# Fitting an antibody to the loops of TsaE

An arginine sits in a loop of the tRNA threonylcarbamoyladenosine biosynthesis protein TsaE, flanked by acidic and hydrophobic neighbours. It offers a binder both a long stem to pack against and a charged tip for hydrogen bonds. The binder here is an antibody Fv.

Target sequence: MLLGERLRPGDVVLLTGELGAGKTTFVRGVAQGTGSSAPVASPTFQLVRVYPGRVQLAHVDLYRIENTSELRELGLEELAEQGAVVVEWGDRLEVDGAARIEIDHLGGDRRLIRTTRDLDH

Starting antibody: VH: QVQLVQSGAEVKKPGSSVKVSCKASGGTSNTNTISWVRQAPGQGLEWMGWINRISGETNYAQKFQGRVIITADESSNTAYMELNSLKSEDTAVYYCAKHERLYDRSNPNYYVNVLAIWGQGTMVTVSS VL: DIVLTQTPLSLPVSLGDQASISCRSSQSLAEKWLANNLHWYLQKPGQSPKLLIYKVSNRASGVPDRFSGSGSGTDFTLKISRVEAEDLGVYFCSQPGFRFRTTFGAGTKLELK

Predicted structure:
Amino acid sequence: MLLGERLRPGDVVLLTGELGAGKTTFVRGVAQGTGSSAPVASPTFQLVRVYPGRVQLAHVDLYRIENTSELRELGLEELAEQGAVVVEWGDRLEVDGAARIEIDHLGGDRRLIRTTRDLDH
Amino acid sequence: QVQLVQSGAEVKKPGSSVKVSCKASGGTSNTNTISWVRQAPGQGLEWMGWINRISGETNYAQKFQGRVIITADESSNTAYMELNSLKSEDTAVYYCAKHERLYDRSNPNYYVNVLAIWGQGTMVTVSS
Amino acid sequence: DIVLTQTPLSLPVSLGDQASISCRSSQSLAEKWLANNLHWYLQKPGQSPKLLIYKVSNRASGVPDRFSGSGSGTDFTLKISRVEAEDLGVYFCSQPGFRFRTTFGAGTKLELK
């Protein structure tokens, strides 16, 4: 995945698309592109996982977030200062300069992936 | 235009189950997600859950967790909602509604999911 | 869960009146990086609900200019500048939550005096 090779500290990537479209497989490719060999799993219960690499990649899953206080406690802005951030279930977020990737399920193991907003660099 | 047609009205006894169907036909939609929403007589709207018809993933409102089962049959373009252990308070009109992505006019890179296309509703009466 | 409180529950009007309906959220729908995501539906008598306004102020297709939505955070308003007979019915505000765990307000019935 070429996106991971382009990531720089401060970059935010919002994963959007259909409910239940299996976005964690996409993040696995992004982490590989940052040079991480760490296993990628959904952070749903932990909300955040961090993968080392050429740039730190924070993998955030908003699925279990229920209110704005919980969102604030994640410290997303601080994570973006430390490295790149990829957010599953990012449909609700509006972040200036963030890339937006739509992921839709096509049946079986097939996915449609569209870049609706690319990185600024 | 997508149209949603639901099964007919049902009368059920307390303790039984009901299974309402919702068949999609015509048109196209930019999502595969269907929600179920009910409305008791003279009352407001109450969301019950959704299903992604392709992945099979579901999410249920906490009030119905353990009593509701939402399924889909992709070959027939039909979604189903089954509600178990019926009580008189479950008397309501049950709607299926298809999600649609709508883009923000002031910021077209962002969209929201809305309940844009609704079935005609199915009256379920639970009486002893 | 987020509770949406609508006021008034019943709004008697004459045709041509301006109408204003309030929806208040129990928690802010907005934060840094989080946009307000509140929708309005109209259910006319004997019909299924129909989307009216999405994301606070965007009119759905076919919705006339006399409808406008506004608000931020916890307080949202739907306005009808000149009520027509076709506008009568029950108005619901809605928020989809983070997992599309939708909640609705109790509804506001717009009816003739």

Every structure and binding verdict below comes from computation, with no experimental measurement behind it. Antibody residues are marked heavy or light and numbered sequentially along each chain. Each round mutates the running best and is compared with it.

## Round 1: light Phe100Trp

Q: What does light Phe100Trp do to binding?

A: It enhances predicted binding and is carried forward. In CDR-L3, the phenylalanine has no steady partner, whereas tryptophan rests against target Glu18 and Trp89. The larger ring probably bridges a gap, outweighing the loss of heavy Trp50's contact with target Leu19 and heavy Tyr103's hydrogen bond to target Glu102.

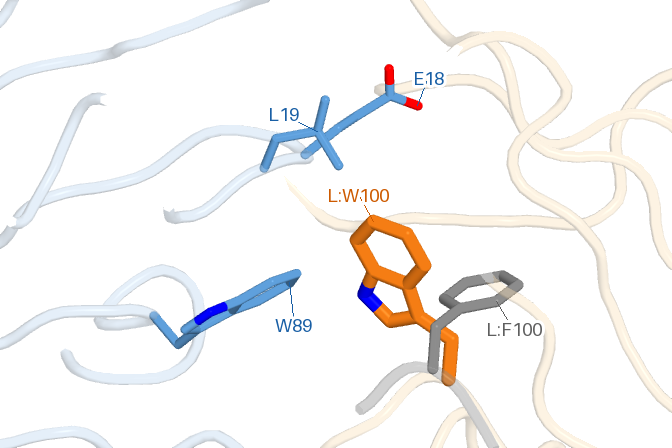
Light Phe100Trp, with the old side chain gray, the new one orange, and target Glu18, Leu19 and Trp89 blue. Each close-up shows one of several predicted models, with close polar atoms joined by dashes; the text counts only contacts that most of the models share.

## Round 2: light Arg99Val

Q: Will light Arg99Val let the antibody engage TsaE more strongly?

A: No, about as strongly in the model, so arginine stays. This CDR-L3 residue forms a salt bridge with target Glu66 but lies near the positive target Arg64. Valine removes both attraction and repulsion while touching target Tyr63 and Trp89, plausibly an even trade.

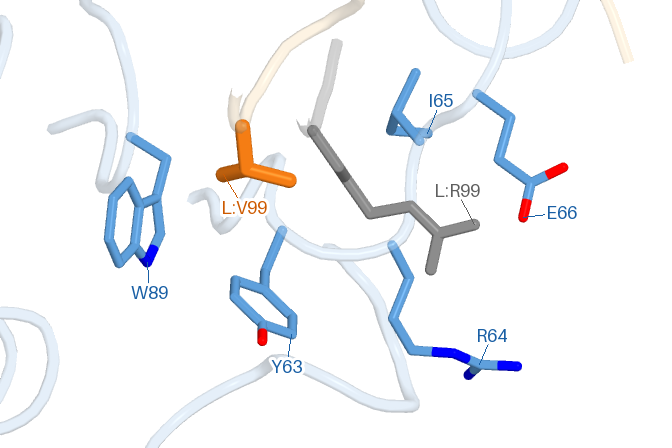
Light Arg99Val with target Tyr63, Arg64, Glu66 and Trp89.

## Round 3: heavy Thr33Lys

Q: How does heavy Thr33Lys look for binding?

A: Unremarkable, with predicted binding about level, and it is not kept. In CDR-H1, a hydrogen bond to target Glu18 becomes a salt bridge. Light Trp100 loses its contact with that same glutamate, which may cancel any gain.

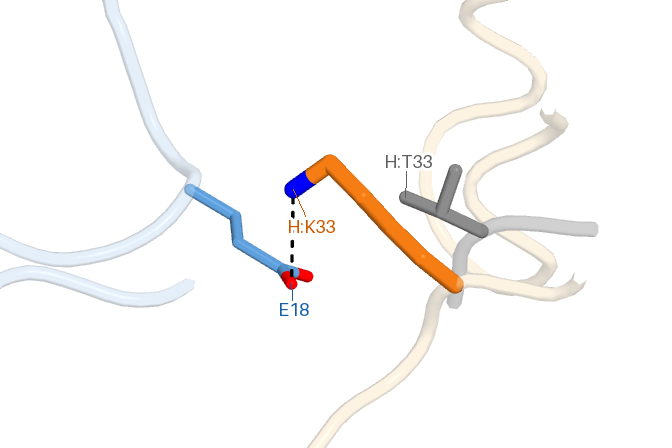
Heavy Thr33Lys beside target Glu18.

## Round 4: light Leu34Tyr

Q: Before light Leu34Tyr goes on an order sheet, does it hurt binding?

A: Yes, predicted binding suffers, so leucine stays. From CDR-L1, it nestles against target Leu71 and Arg92. The tyrosine variant cannot be placed reliably on TsaE, so its contacts are unknown, but a long, rigid ring may fit poorly here.

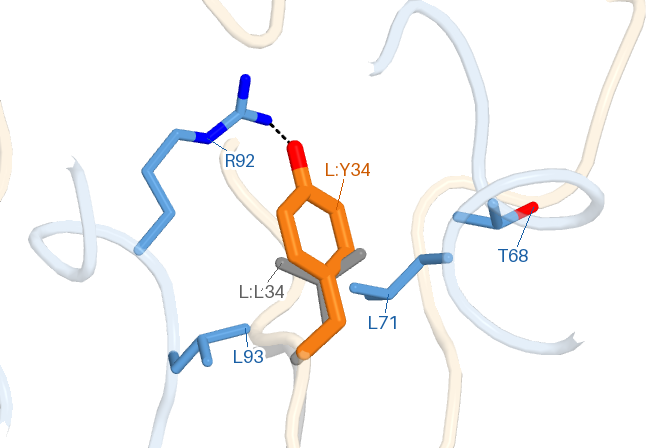
Light Leu34Tyr with target Thr68, Leu71, Arg92 and Leu93.

## Round 5: heavy Tyr110Phe, light Leu34Lys, light Arg99His

Q: What do heavy Tyr110Phe, light Leu34Lys and light Arg99His do together?

A: They severely impair predicted binding and are dropped. Beforehand, the CDR-H3 tyrosine lies against target Glu94 and Arg100, the leucine against target Leu71 and Arg92, and the arginine pairs with target Glu66. No dependable arrangement emerges afterwards. Lysine beside target Arg92 could be repelled, but the blame cannot be assigned to one mutation.

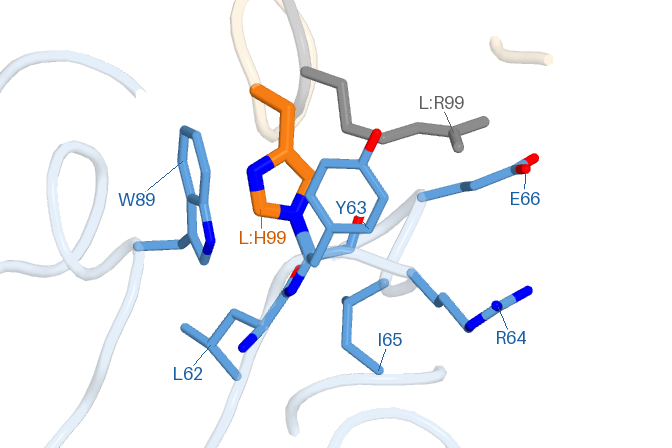
Light Arg99His with target Tyr63, Arg64 and Glu66.

## Round 6: light Leu34Phe, Lys55Leu, Phe98Val

Q: Will light Leu34Phe, Lys55Leu and Phe98Val give a stronger hold?

A: No, a far weaker one is predicted, and none is kept. Leucine cannot replace the CDR-L2 lysine's salt bridge to target Glu94. Valine offers less surface than the CDR-L3 ring lying along target Ile65, Glu66 and Asn67, while the new phenylalanine adds bulk near target Leu71. Any of these could contribute, as the modelled complex is too uncertain to read.

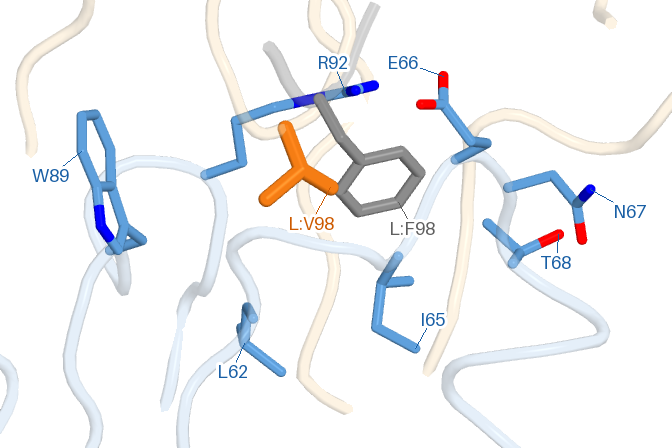
Light Phe98Val with target Ile65, Glu66, Asn67 and Arg92.

## Round 7: heavy Ser55Asp

Q: How does heavy Ser55Asp look?

A: Unremarkable: computed binding is essentially unchanged, and serine stays. This CDR-H2 residue only grazes target Leu19, and aspartate only grazes target His105. Both seem too peripheral to matter much.

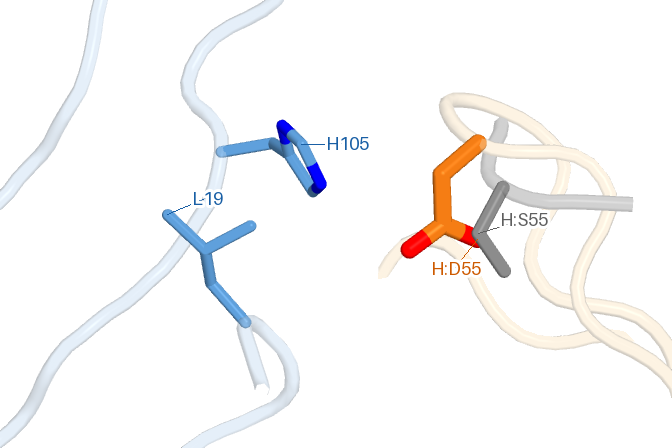
Heavy Ser55Asp with target Leu19 and His105.

## Round 8: heavy Glu57Trp

Q: Does heavy Glu57Trp hurt binding?

A: Yes, predicted binding suffers badly, and the mutation is discarded. The CDR-H2 glutamate hydrogen-bonds to target Tyr63, while the tryptophan variant finds no convincing position on TsaE. Losing that bond, adding a bulky ring, or both may be responsible.

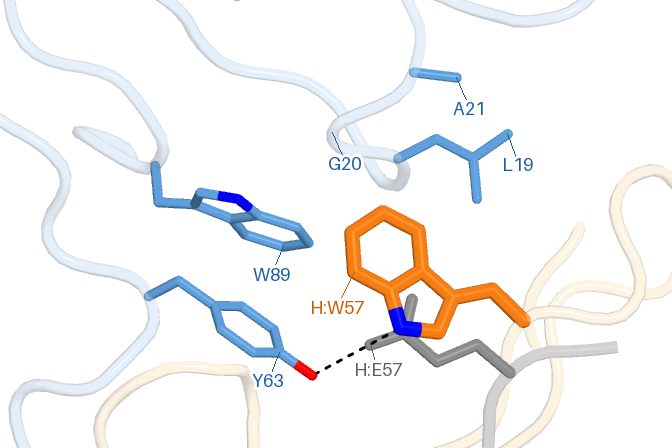
Heavy Glu57Trp with target Leu19, Tyr63 and Trp89.

## Round 9: heavy Thr31Lys, heavy Tyr111Asn, light Lys55Arg

Q: What do heavy Thr31Lys, heavy Tyr111Asn and light Lys55Arg do to binding?

A: They impair it in the prediction, so the running best stands. Originally, the CDR-H1 threonine skims target Glu18 and the lysine pairs with target Glu94. The CDR-H3 tyrosine touches target Thr16 and hydrogen-bonds to the target's Asp91 and Gly17 backbone. With no trustworthy structure for the mutant, the cause remains open.

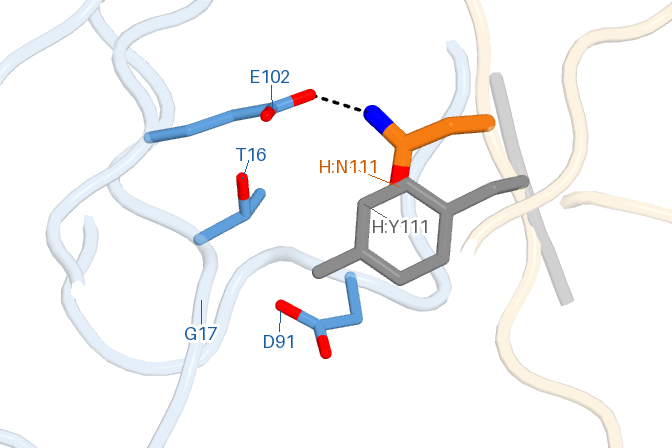
Heavy Tyr111Asn with target Thr16, Gly17, Asp91 and Glu102.

## Round 10: heavy Asn109Ser

Q: Will heavy Asn109Ser let the antibody engage more strongly?

A: Yes, more strongly by prediction, and it joins the running best. This CDR-H3 position keeps its backbone hydrogen bond to target Arg100, while its packing shifts from target Arg117 to Thr116. Heavy Tyr103 regains its bond to target Glu102, and light Leu34 reaches target Thr68. The smaller side chain may let the loop settle better.

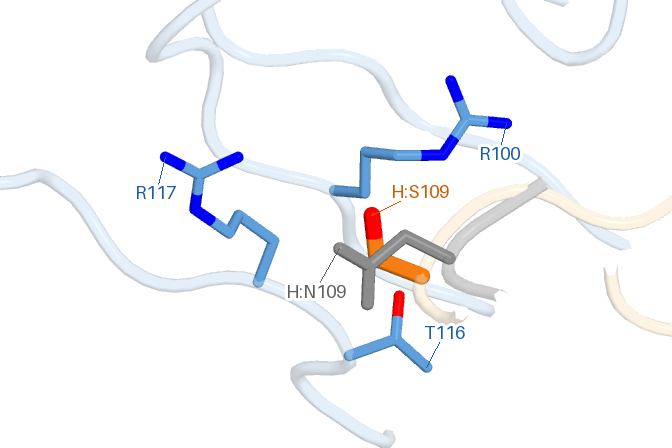
Heavy Asn109Ser with target Arg100, Thr116 and Arg117.

## Round 11: heavy Tyr111Ser, light Leu29Ser, light Asn37Leu

Q: How do heavy Tyr111Ser, light Leu29Ser and light Asn37Leu look together?

A: Promising: predicted binding improves, and all three are carried forward. Heavy Ser111 gives up the tyrosine's contacts with target Thr16, Gly17 and Asp91 and hydrogen-bonds to target Glu102. In CDR-L1, position 29 has no steady partner either way, and leucine at 37 keeps the contact with target Arg92, perhaps suiting its nonpolar stem.

Elsewhere, heavy Trp50, Ser55 and Asn59 pick up target Trp89, His105 and Tyr63 respectively, while heavy Tyr110 lets go of target Arg92 and Leu93. This suggests a broader resettling, for which no single mutation can take credit.

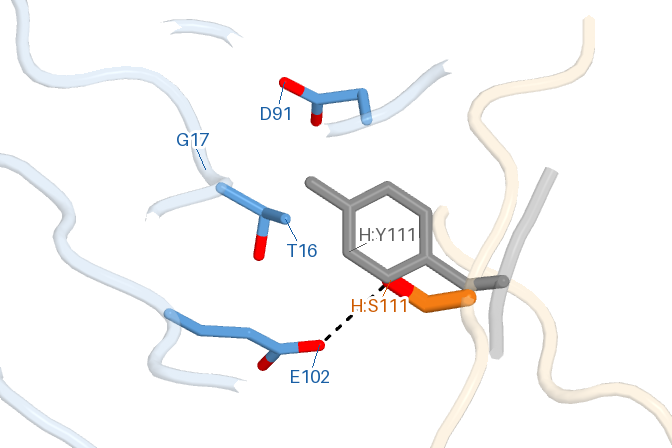
Heavy Tyr111Ser with target Thr16, Gly17, Asp91 and Glu102.

## Round 12: light Ser28Thr

Q: Would ordering light Ser28Thr cost any binding?

A: No, it is predicted to be essentially neutral, and serine stays. The CDR-L1 serine sits against Thr68 on a target helix, while threonine only brushes target Thr68 and Arg72. Its extra methyl group apparently finds nothing useful to fill.

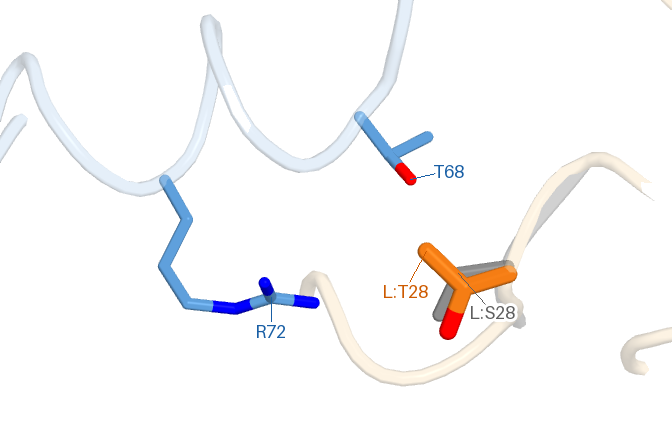
Light Ser28Thr with target Thr68 and Arg72.

## Round 13: light Glu31Asp, Pro96Leu, Arg99Val

Q: What do light Glu31Asp, Pro96Leu and Arg99Val do to binding?

A: They leave modelled binding about the same and are not adopted. The shorter CDR-L1 acid loses touch with target Leu71, which light Leu34 picks up. In CDR-L3, position 96 keeps its backbone bond to target Arg92. Valine trades arginine's salt bridge and hydrogen bonds for contact with target Trp89, still touching target Tyr63. These shifts may balance out.

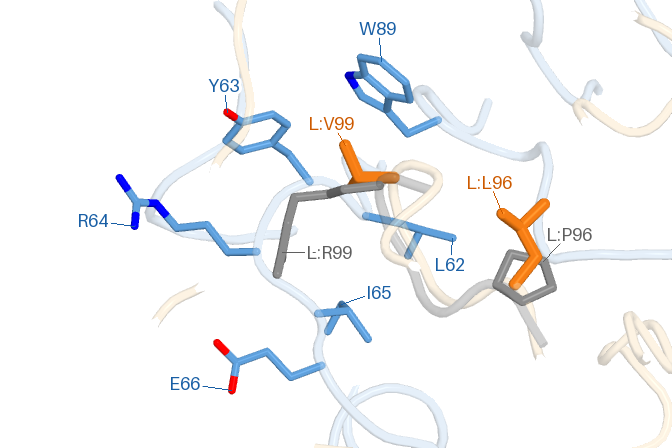
Light Arg99Val and Pro96Leu with target Tyr63, Glu66 and Trp89.

## Round 14: light Glu31Asp

Q: Will light Glu31Asp alone strengthen the hold?

A: No, the expected strength is about equal, so glutamate stays. Both acids rest against target Leu71 this time, suggesting that this position tolerates a shorter side chain of the same charge.

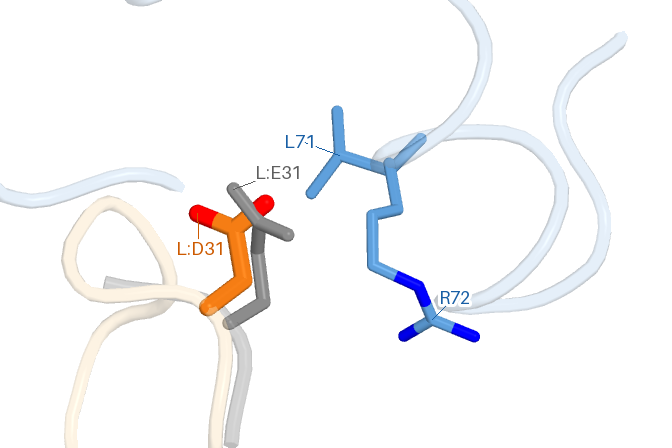
Light Glu31Asp with target Leu71 and Arg72.

## Round 15: light Ser28Arg, Leu37Trp, Trp100Phe

Q: How do light Ser28Arg, Leu37Trp and Trp100Phe look?

A: Very poor; predicted binding deteriorates sharply, and the set is dropped. The arginine bonds to target Thr68 through its backbone, and the new tryptophan lies against target Asp91 and Arg92. Phenylalanine keeps target Trp89 and Asp91 but loses target Gly17 and Glu18, and heavy Asn32 also loses a bond to that glutamate. This agrees with round 1, although the two enlarged side chains may share responsibility.

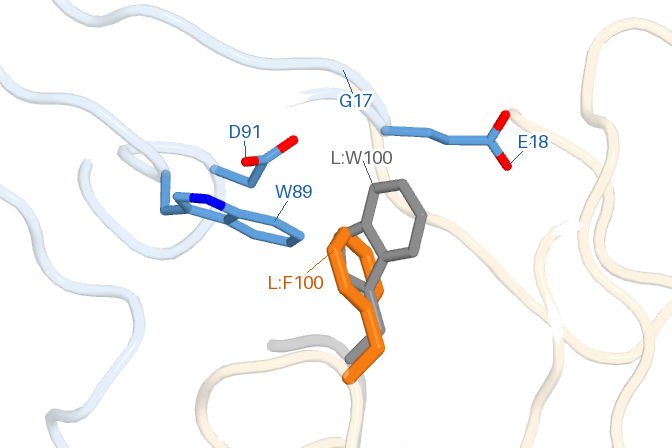
Light Trp100Phe with target Gly17, Glu18, Trp89 and Asp91.

## Round 16: light Arg99Phe

Q: Does light Arg99Phe hurt binding?

A: Yes, computed binding suffers, and arginine stays. It pairs with target Glu66 and bonds to the backbone of target Tyr63 and Ile65, a loop that phenylalanine hardly reaches. Heavy Thr33 also loses its bonds to target Glu18. Since valine is tolerated, poor accommodation of the ring is a likelier cause than lost charge alone.

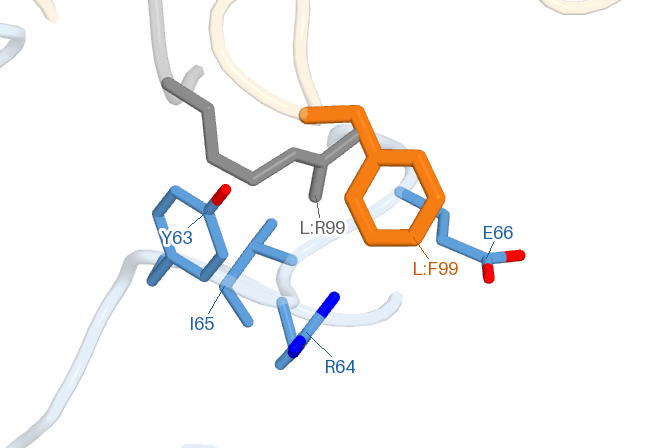
Light Arg99Phe with target Tyr63 through Glu66, the old binder overlaid on the new pose.

## Round 17: heavy Tyr110His

Q: What does heavy Tyr110His do to binding?

A: It impairs predicted binding and is not kept. Histidine still lies against target Glu94 and Arg100, but hydrogen-bonds to that glutamate instead of the target's Asp91 backbone. Heavy Asn107 loses its own bond to target Glu94, and heavy Thr33 releases target Glu18. Tyrosine's longer reach may support this network better.

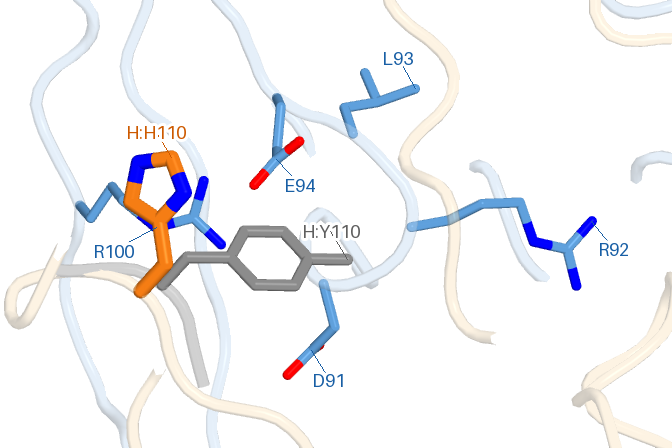
Heavy Tyr110His with target Asp91, Glu94 and Arg100.

## The resulting design

The overall best comes from round 11 and carries heavy Asn109Ser and Tyr111Ser with light Leu29Ser, Asn37Leu and Phe100Trp. Its predicted binding is far better than the starting antibody's, with moderate confidence in the modelled interface.

Final antibody: VH: QVQLVQSGAEVKKPGSSVKVSCKASGGTSNTNTISWVRQAPGQGLEWMGWINRISGETNYAQKFQGRVIITADESSNTAYMELNSLKSEDTAVYYCAKHERLYDRSNPSYSVNVLAIWGQGTMVTVSS VL: DIVLTQTPLSLPVSLGDQASISCRSSQSSAEKWLANLLHWYLQKPGQSPKLLIYKVSNRASGVPDRFSGSGSGTDFTLKISRVEAEDLGVYFCSQPGFRWRTTFGAGTKLELK

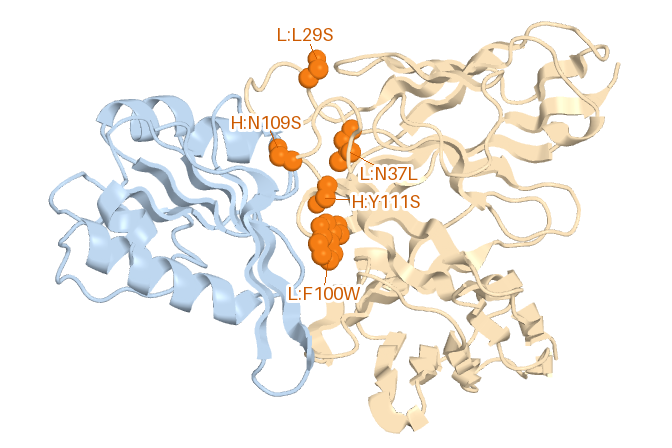
The final complex, with TsaE pale blue, the antibody pale orange and the mutated side chains as orange spheres.

## What TsaE wants from a binder

The predictions favor hydrophobic packing around target Arg92, supplied by light Leu34, Leu37 and Phe98, and a tryptophan at light 100 spanning target Glu18 and Trp89. In CDR-H3, they favor a small serine at 109 and tyrosine over histidine at 110. Serine at heavy 111 has support only as part of a group.

Other modelled anchors are never tested alone. Light Trp33 covers a hydrophobic patch including target Val12, Leu76 and Val95. Light Lys32 and Lys55 pair with target Glu77 and Glu94 respectively, and heavy Arg101 with target Glu102 and Asp104.

The predictions tolerate conservative changes at light 28 and 31, and valine at light 99. They argue against putting bulky aromatic rings at light 34, light 99 or heavy 57.